# Interface replacements in a nanobody against a ParE-like toxin domain-containing protein

The target is a ParE-like toxin domain-containing protein.

Target sequence: MTLSGNRIPLRIYIGATQILNRYRRGAVRPRRTYQHGYLSLRITHRWRLLSKDGGQHWEAMSHQRYNKELGV

Starting nanobody, numbered sequentially along the chain: QVQLQESGGGLVQPGSSLRLSCAASGFIFEFFNMHWVRQAPGKGPEWVSSISPTGRTTNYATSVKGRFSISRDNPSKTLYLQMNSLRPEDSAVYYCAASPAIKGYDSRGSYVYRGQGTQVTVSS

Predicted complex (target, then binder):
Amino acid sequence: MTLSGNRIPLRIYIGATQILNRYRRGAVRPRRTYQHGYLSLRITHRWRLLSKDGGQHWEAMSHQRYNKELGV
Amino acid sequence: QVQLQESGGGLVQPGSSLRLSCAASGFIFEFFNMHWVRQAPGKGPEWVSSISPTGRTTNYATSVKGRFSISRDNPSKTLYLQMNSLRPEDSAVYYCAASPAIKGYDSRGSYVYRGQGTQVTVSS
Repeated sequence: MTLSGNRIPLRIYIGATQILNRYRRGAVRPRRTYQHGYLSLRITHRWRLLSKDGGQHWEAMSHQRYNKELGV
Repeated sequence: QVQLQESGGGLVQPGSSLRLSCAASGFIFEFFNMHWVRQAPGKGPEWVSSISPTGRTTNYATSVKGRFSISRDNPSKTLYLQMNSLRPEDSAVYYCAASPAIKGYDSRGSYVYRGQGTQVTVSS
């Protein structure tokens, strides 16, 4: 499992790694996106994790970029 | 619960070797750069060595290069420091520390997790 992100604030990176640790242990379930069926996890209301490959690769991104990626 | 637990310190003579270990838990170990930092009495923290998430990139302070070797074992979530040819000036508390491994982020001095340390004393 891998994590990437561009210009991610330190607190958001740490939050992302903590959520992904919970996901790996089965303590949290990701949501599926409407149109593409990608996996999504929330870091905060402004930051999201997105996986396009079923949970192997995750990218942390702003909520603004996340909406653009999903066409909303 | 994040924990970093150092071990392997002790009192040794100059020229001796020691191997420090740091056991990690509560976070995804392979997402982080790992570091050794030491602090002698009355001094500020001094960076010693760093290793990348995969272990492919290592860096050393000039004062320890050629004598110390950093390594990690990601399956066992353990960081190591092999210290050879120890000198009295190497005496310090040695801490393991973790920083983000995000592209473009300079991790030195930006430790998000740190252990409680292990004492190394080199004395004749």

Every structure and binding outcome here is a computed prediction, not a measurement.

## Step 1. F31E

Carrying F31E, the binder is predicted to bind far worse than the starting design, which remains the baseline. In CDR1, Phe31 rests against target Met1, Thr2, Leu3, Thr17 and Leu20, and its backbone hydrogen-bonds to target Tyr13. The glutamate variant has no reliable modeled placement, plausibly because burying a charge in this largely nonpolar patch is costly.

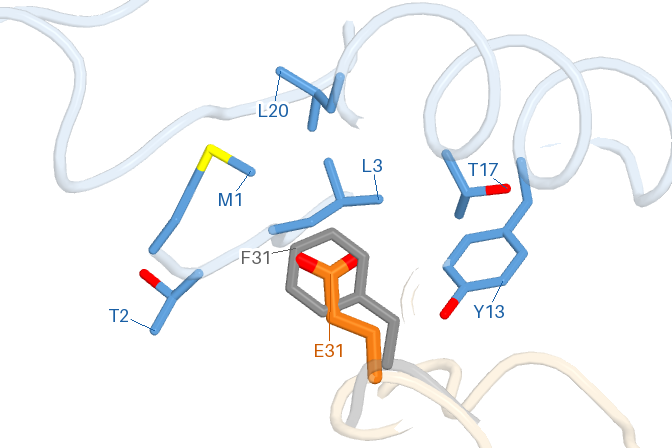
F31E laid onto the baseline pose, with the old side chain gray, the new one orange and target residues, including Leu3, Tyr13 and Leu20, blue. These views use one predicted model apiece and draw its polar contacts as dashes; the text counts only contacts that most of the models share.

## Step 2. F31R

The predicted interaction of the F31R variant loses much of its strength against the baseline, and the replacement is dropped. Again, no dependable pose emerges. Since both charges fare badly, the patch around target Leu3 and Leu20 appears to need a hydrophobic partner.

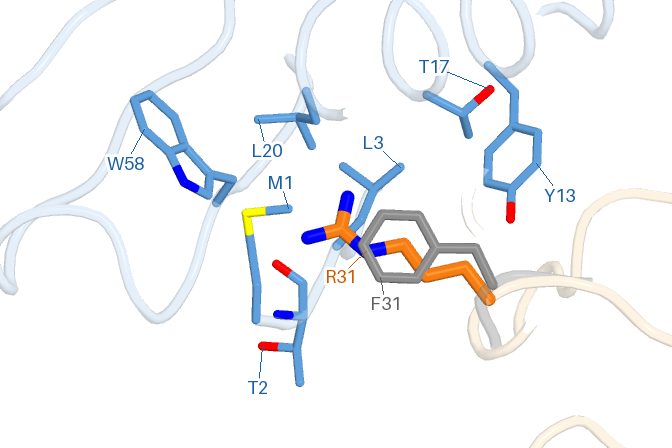
F31R laid onto the baseline pose, near target Leu3, Tyr13, Leu20 and Trp58.

## Step 3. P100S

P100S versus the baseline: predicted to be weaker, so proline stays. In CDR3, Pro100 lies against target Leu10 and Tyr13, whereas serine reaches only Tyr13. Elsewhere, binder Ile102 gains target Gly5, while binder Phe32 loses target Ile14. A small polar side chain probably covers this nonpolar helix surface less well.

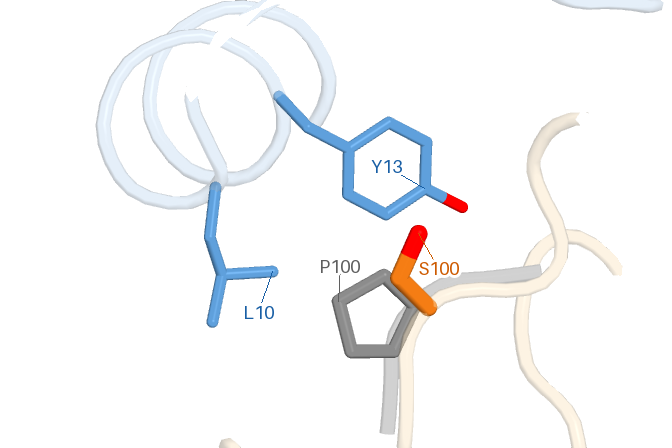
P100S beside target Leu10 and Tyr13.

## Step 4. E30Y

With E30Y, the modeled association seems to improve, and the variant becomes the baseline. Glu30 in CDR1 forms a salt bridge with target Arg24, while tyrosine only grazes target Met1 and Arg24. These contacts do not explain the gain, but they suggest that the glutamate bridge is dispensable.

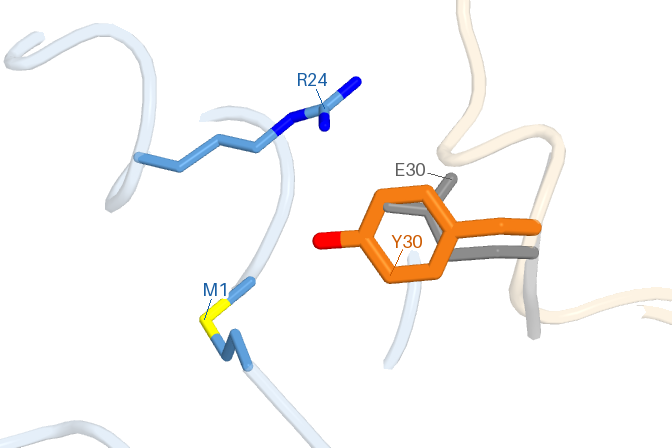
E30Y beside target Met1 and Arg24.

## Step 5. I28V and Y30D

Evaluated with I28V and Y30D, the binder is predicted to bind more strongly than the baseline, and both CDR1 replacements are carried forward. Ile28 contacts target Leu20, Asn21 and Arg24; the smaller valine sits against Thr17 and Asn21. Asp30 restores a salt bridge to target Arg24.

The pose also shifts. Binder Phe31 gains target Arg24, binder Ile102 reaches target Ile8, and the binder's Ala101 backbone hydrogen-bonds to target Tyr13. Framework Lys77 no longer lies near the like-charged Arg24, although binder Phe32 loses target Ile14 and Thr17. The gain may reflect this overall reseating, and neither replacement can be credited alone.

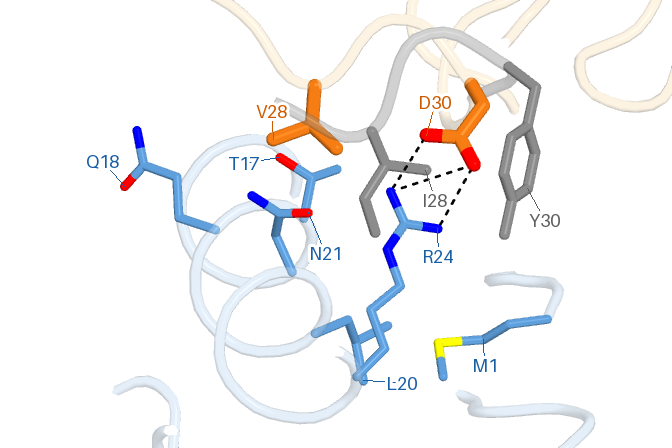
I28V and Y30D with target Thr17, Leu20, Asn21 and Arg24.

## Step 6. K103D

The K103D variant is predicted to be about as good a binder as the baseline, and is not adopted. Lys103 in CDR3 makes backbone-to-backbone hydrogen bonds with target Gly5 and Arg7; aspartate merely brushes Gly5 and Asn6. Binder Phe31 also loses target Arg24, and binder Pro100 loses target Leu10. Why these losses cost so little is unclear.

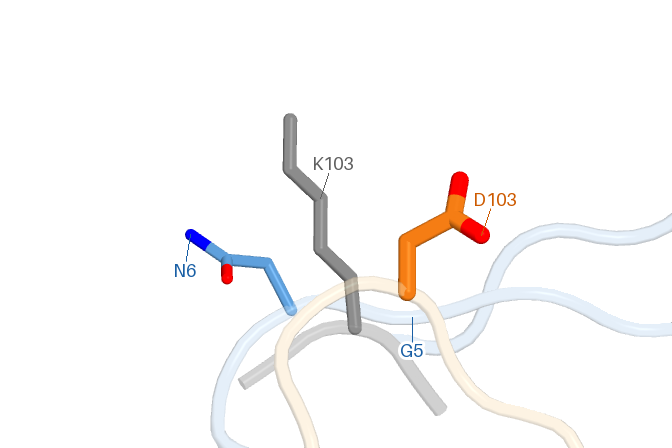
K103D beside target Gly5 and Asn6.

## Step 7. A101P

Carrying A101P, the binder is predicted to bind better than the baseline and takes its place. Ala101 in CDR3 hydrogen-bonds through its backbone to target Tyr13. Proline instead presses against that tyrosine, and binder Phe31 now packs against it too. Closer nonpolar enclosure of Tyr13, perhaps with a stiffer loop, may outweigh the lost bond.

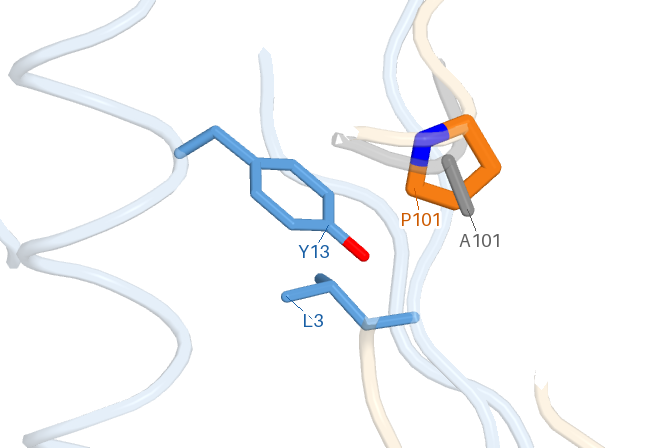
A101P beside target Leu3 and Tyr13.

## Step 8. V28A

The modeled interaction of the V28A variant loses strength against the baseline, so valine is retained. Val28 fits against target Thr17 and Asn21, whereas alanine only skims these residues and Arg24. A lone methyl group is probably too short to pack against the helix.

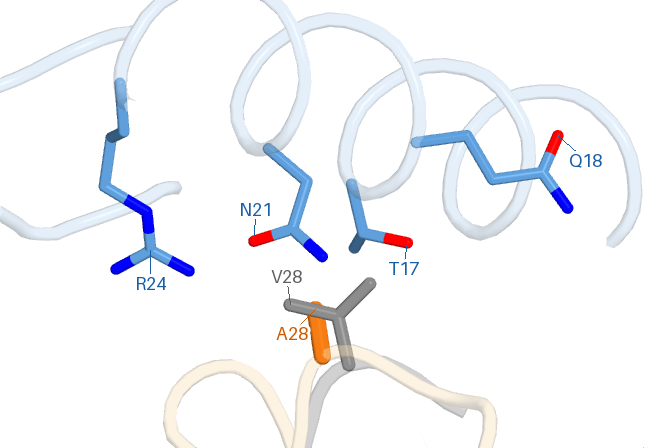
V28A with target Thr17, Gln18, Asn21 and Arg24.

## Step 9. D30P and F31Y

D30P with F31Y versus the baseline: predicted to be far weaker, and neither is kept. The variant cannot be placed with confidence, so its contacts are unknown. Proline removes the charge that pairs with target Arg24 and restricts the CDR1 backbone, while tyrosine brings a hydroxyl to a largely nonpolar patch. This step alone cannot separate the effects.

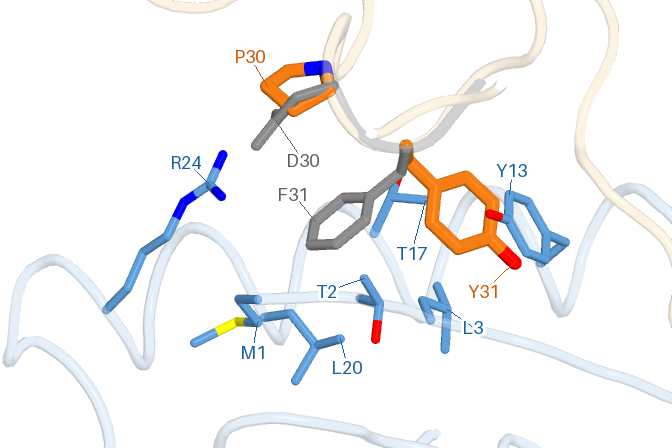
D30P and F31Y laid onto the baseline pose, near target Leu3, Tyr13, Leu20 and Arg24.

## Step 10. F31L and P100V

With F31L and P100V, the predicted association seems to hold, and the baseline is unchanged. Leu31 keeps target Leu3, Thr17 and Leu20 and the backbone bond to Tyr13, but gives up packing with Met1, Thr2, Tyr13 and Arg24. Val100 covers target Leu10 and Tyr13 as proline does, while binder Phe32 loses Tyr13. Nonpolar side chains that preserve the central contacts appear sufficient, at least in this combination.

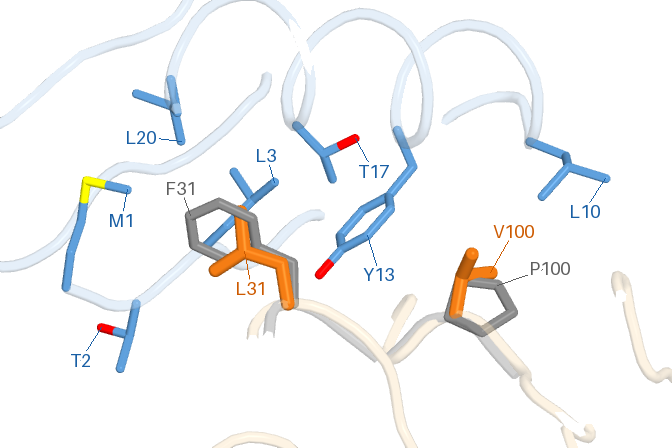
F31L and P100V with target Leu3, Leu10, Tyr13, Thr17 and Leu20.

## Step 11. V28P

Evaluated with V28P, the binder is expected to bind more weakly than the baseline, and valine stays. Proline meets the same target residues, Thr17 and Asn21, so the contacts do not account for the decline. Its constrained backbone may suit this part of CDR1 poorly.

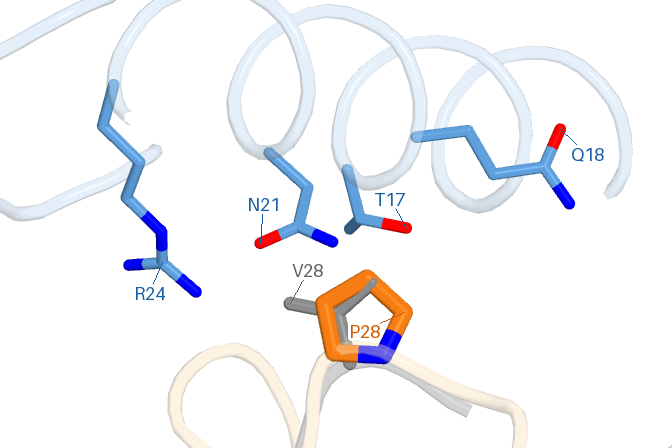
V28P with target Thr17, Gln18, Asn21 and Arg24.

## Step 12. V28F and D30E

The variant with V28F and D30E is predicted to be a far worse binder than the baseline and is discarded. Phe28 contacts target Met1, Leu20, Asn21 and Arg24 but not Thr17, and Glu30 keeps the salt bridge to Arg24. Binder Phe32 and Val112 gain target Ile14. However, binder Phe31 loses packing with target Tyr13 and Arg24, binder Ile102 loses target Ile8, and framework Lys77 again approaches Arg24.

Several changes from step 5 are thus reversed. The larger pair may push the binder toward its original seating, although the share of each replacement is unresolved.

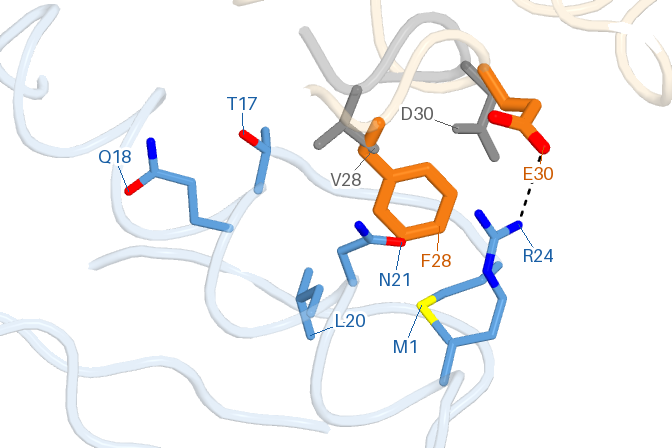
V28F and D30E with target Met1, Thr17, Leu20, Asn21 and Arg24.

## Step 13. F31T and P100V

Carrying F31T and P100V, the binder is predicted to bind far worse than the baseline, and the pair is dropped. No trustworthy pose is found. The variant differs from that of step 10 only in having threonine rather than leucine at binder position 31, which ties the decline to that site. Threonine is probably too small and polar to span target Leu3, Thr17 and Leu20.

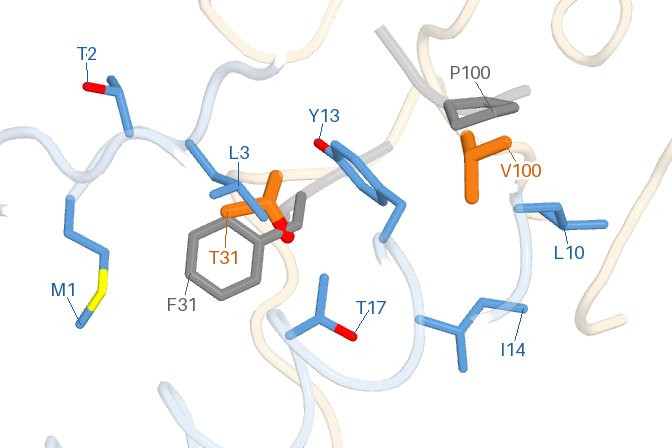
F31T and P100V with target Leu3, Leu10, Tyr13, Ile14 and Thr17.

## Step 14. F31Y

The computed interaction of the F31Y variant loses strength against the baseline, so phenylalanine remains. Tyrosine preserves most of the packing and the backbone bond to target Tyr13, but loses target Met1 and Arg24. Its hydroxyl may be awkward to accommodate here. The decline is smaller than in step 9, suggesting that D30P adds its own penalty in that pair.

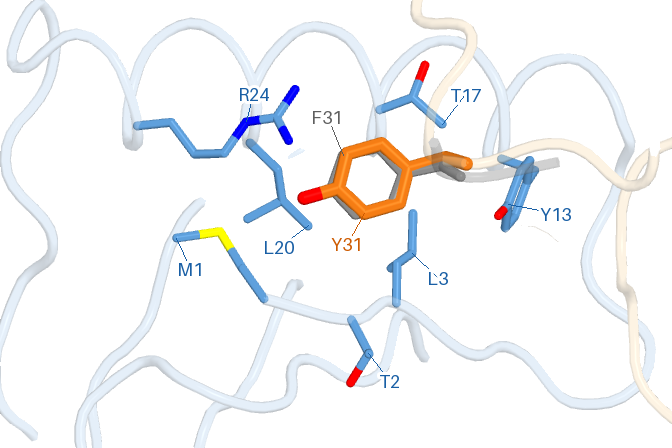
F31Y with target Met1, Leu3, Tyr13, Leu20 and Arg24.

## Step 15. G104A and Y113E

G104A with Y113E versus the baseline: predicted to be weaker, and neither CDR3 replacement is kept. Gly104 lightly touches target Arg7, whereas alanine settles against target Pro9 and Leu10. Tyr113 grazes target Ile14, and glutamate finds no consistent partner.

Binder Tyr105 gains packing with target Arg7 and a backbone bond to target Ile8, and binder Val28 reaches target Gln18. Meanwhile, binder Lys103 loses its bond to target Gly5 and its contact with Asn6, and binder Phe31 loses packing with target Tyr13. The rearranged contacts seem a poor trade, though neither replacement is tested alone.

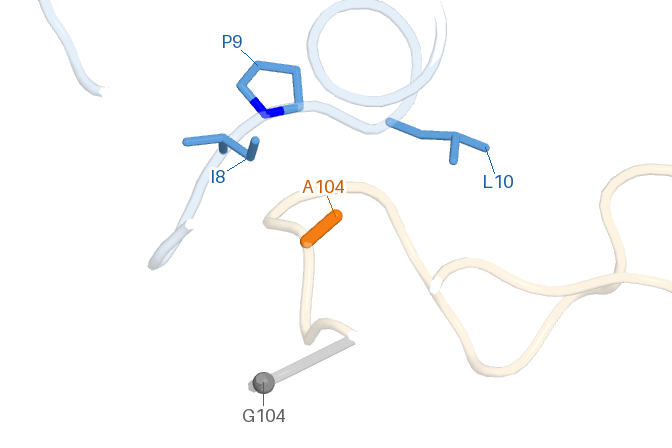
G104A, with the baseline binder laid onto the new pose, near target Ile8, Pro9 and Leu10.

## Step 16. T54L

With T54L, the modeled association seems to hold, and the replacement is not carried forward. Thr54 in CDR2 scarcely reaches target Thr2, while leucine lies against it. Added nonpolar contact with this polar residue near the target's N-terminus apparently contributes little.

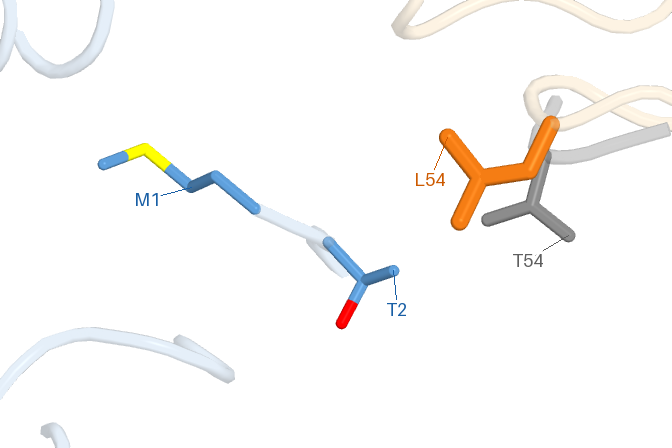
T54L beside target Met1 and Thr2.

## Step 17. V28D and P101L

Evaluated with V28D and P101L, the binder is predicted to bind about as strongly as the baseline, which is retained. Asp28 still rests against target Thr17 and hydrogen-bonds to both Thr17 and Asn21. Leu101 contacts target Ser4 and Tyr13, and its backbone bonds to target Gly5 and Tyr13. Binder Phe31 loses packing with Tyr13. The new hydrogen bonds may offset lost packing, or one replacement may mask the other.

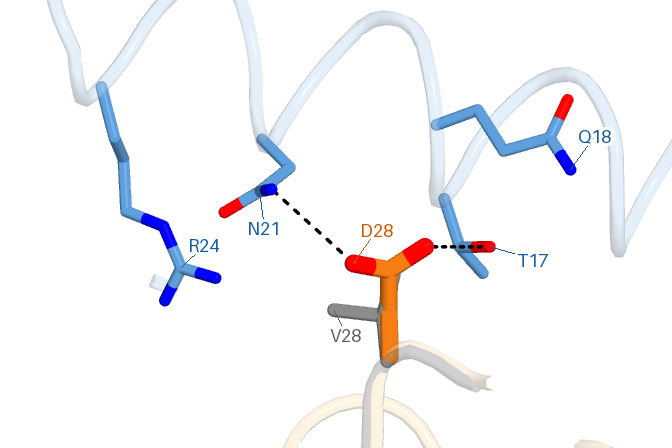
V28D with target Thr17, Gln18, Asn21 and Arg24.

## Best design and what the predictions favor

The best design is the one from step 7. It carries I28V, E30D and A101P relative to the starting nanobody and is predicted to bind far better, with a confidently modeled interface.

Final sequence: QVQLQESGGGLVQPGSSLRLSCAASGFVFDFFNMHWVRQAPGKGPEWVSSISPTGRTTNYATSVKGRFSISRDNPSKTLYLQMNSLRPEDSAVYYCAASPPIKGYDSRGSYVYRGQGTQVTVSS

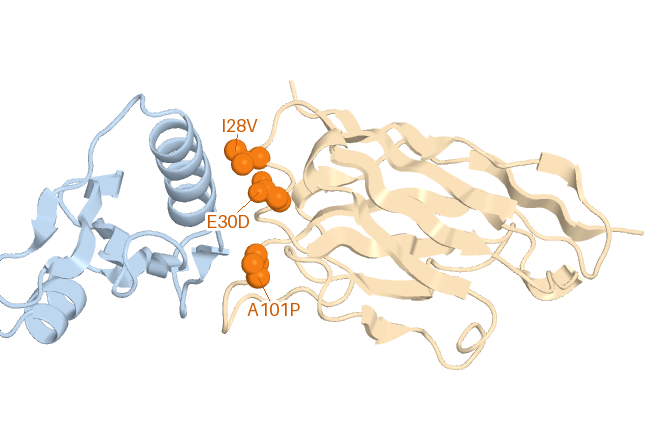
The final complex, with the target pale blue, the binder pale orange and the side chains that differ from the start as orange spheres.

The predictions favor a sizable hydrophobic side chain at binder position 31, facing target Leu3, Tyr13, Thr17 and Leu20. Phenylalanine serves well, and leucine is tolerated alongside Val100.

In CDR3, they favor nonpolar cover for target Leu10 and Tyr13, with proline preferred over serine at position 100 and over alanine at 101. Binder Phe32, Ile102 and Val112 complete this surface but are not varied. Binder Lys103 holds the target's Gly5 to Arg7 loop largely through its backbone, and its positive charge appears unnecessary.

Along the target helix, the favored binder pair is a compact Val28 against Thr17 and Asn21 and a short, acidic Asp30 against Arg24, although a salt bridge alone does not ensure better predicted binding. Hydrogen-bonding Asp28 is tolerated together with Leu101.

The predictions argue against charged or hydroxyl-bearing side chains at binder position 31, alanine or proline at 28, and serine at 100. They also disfavor three binder combinations: Phe28 with Glu30, Pro30 with Tyr31, and Ala104 with Glu113.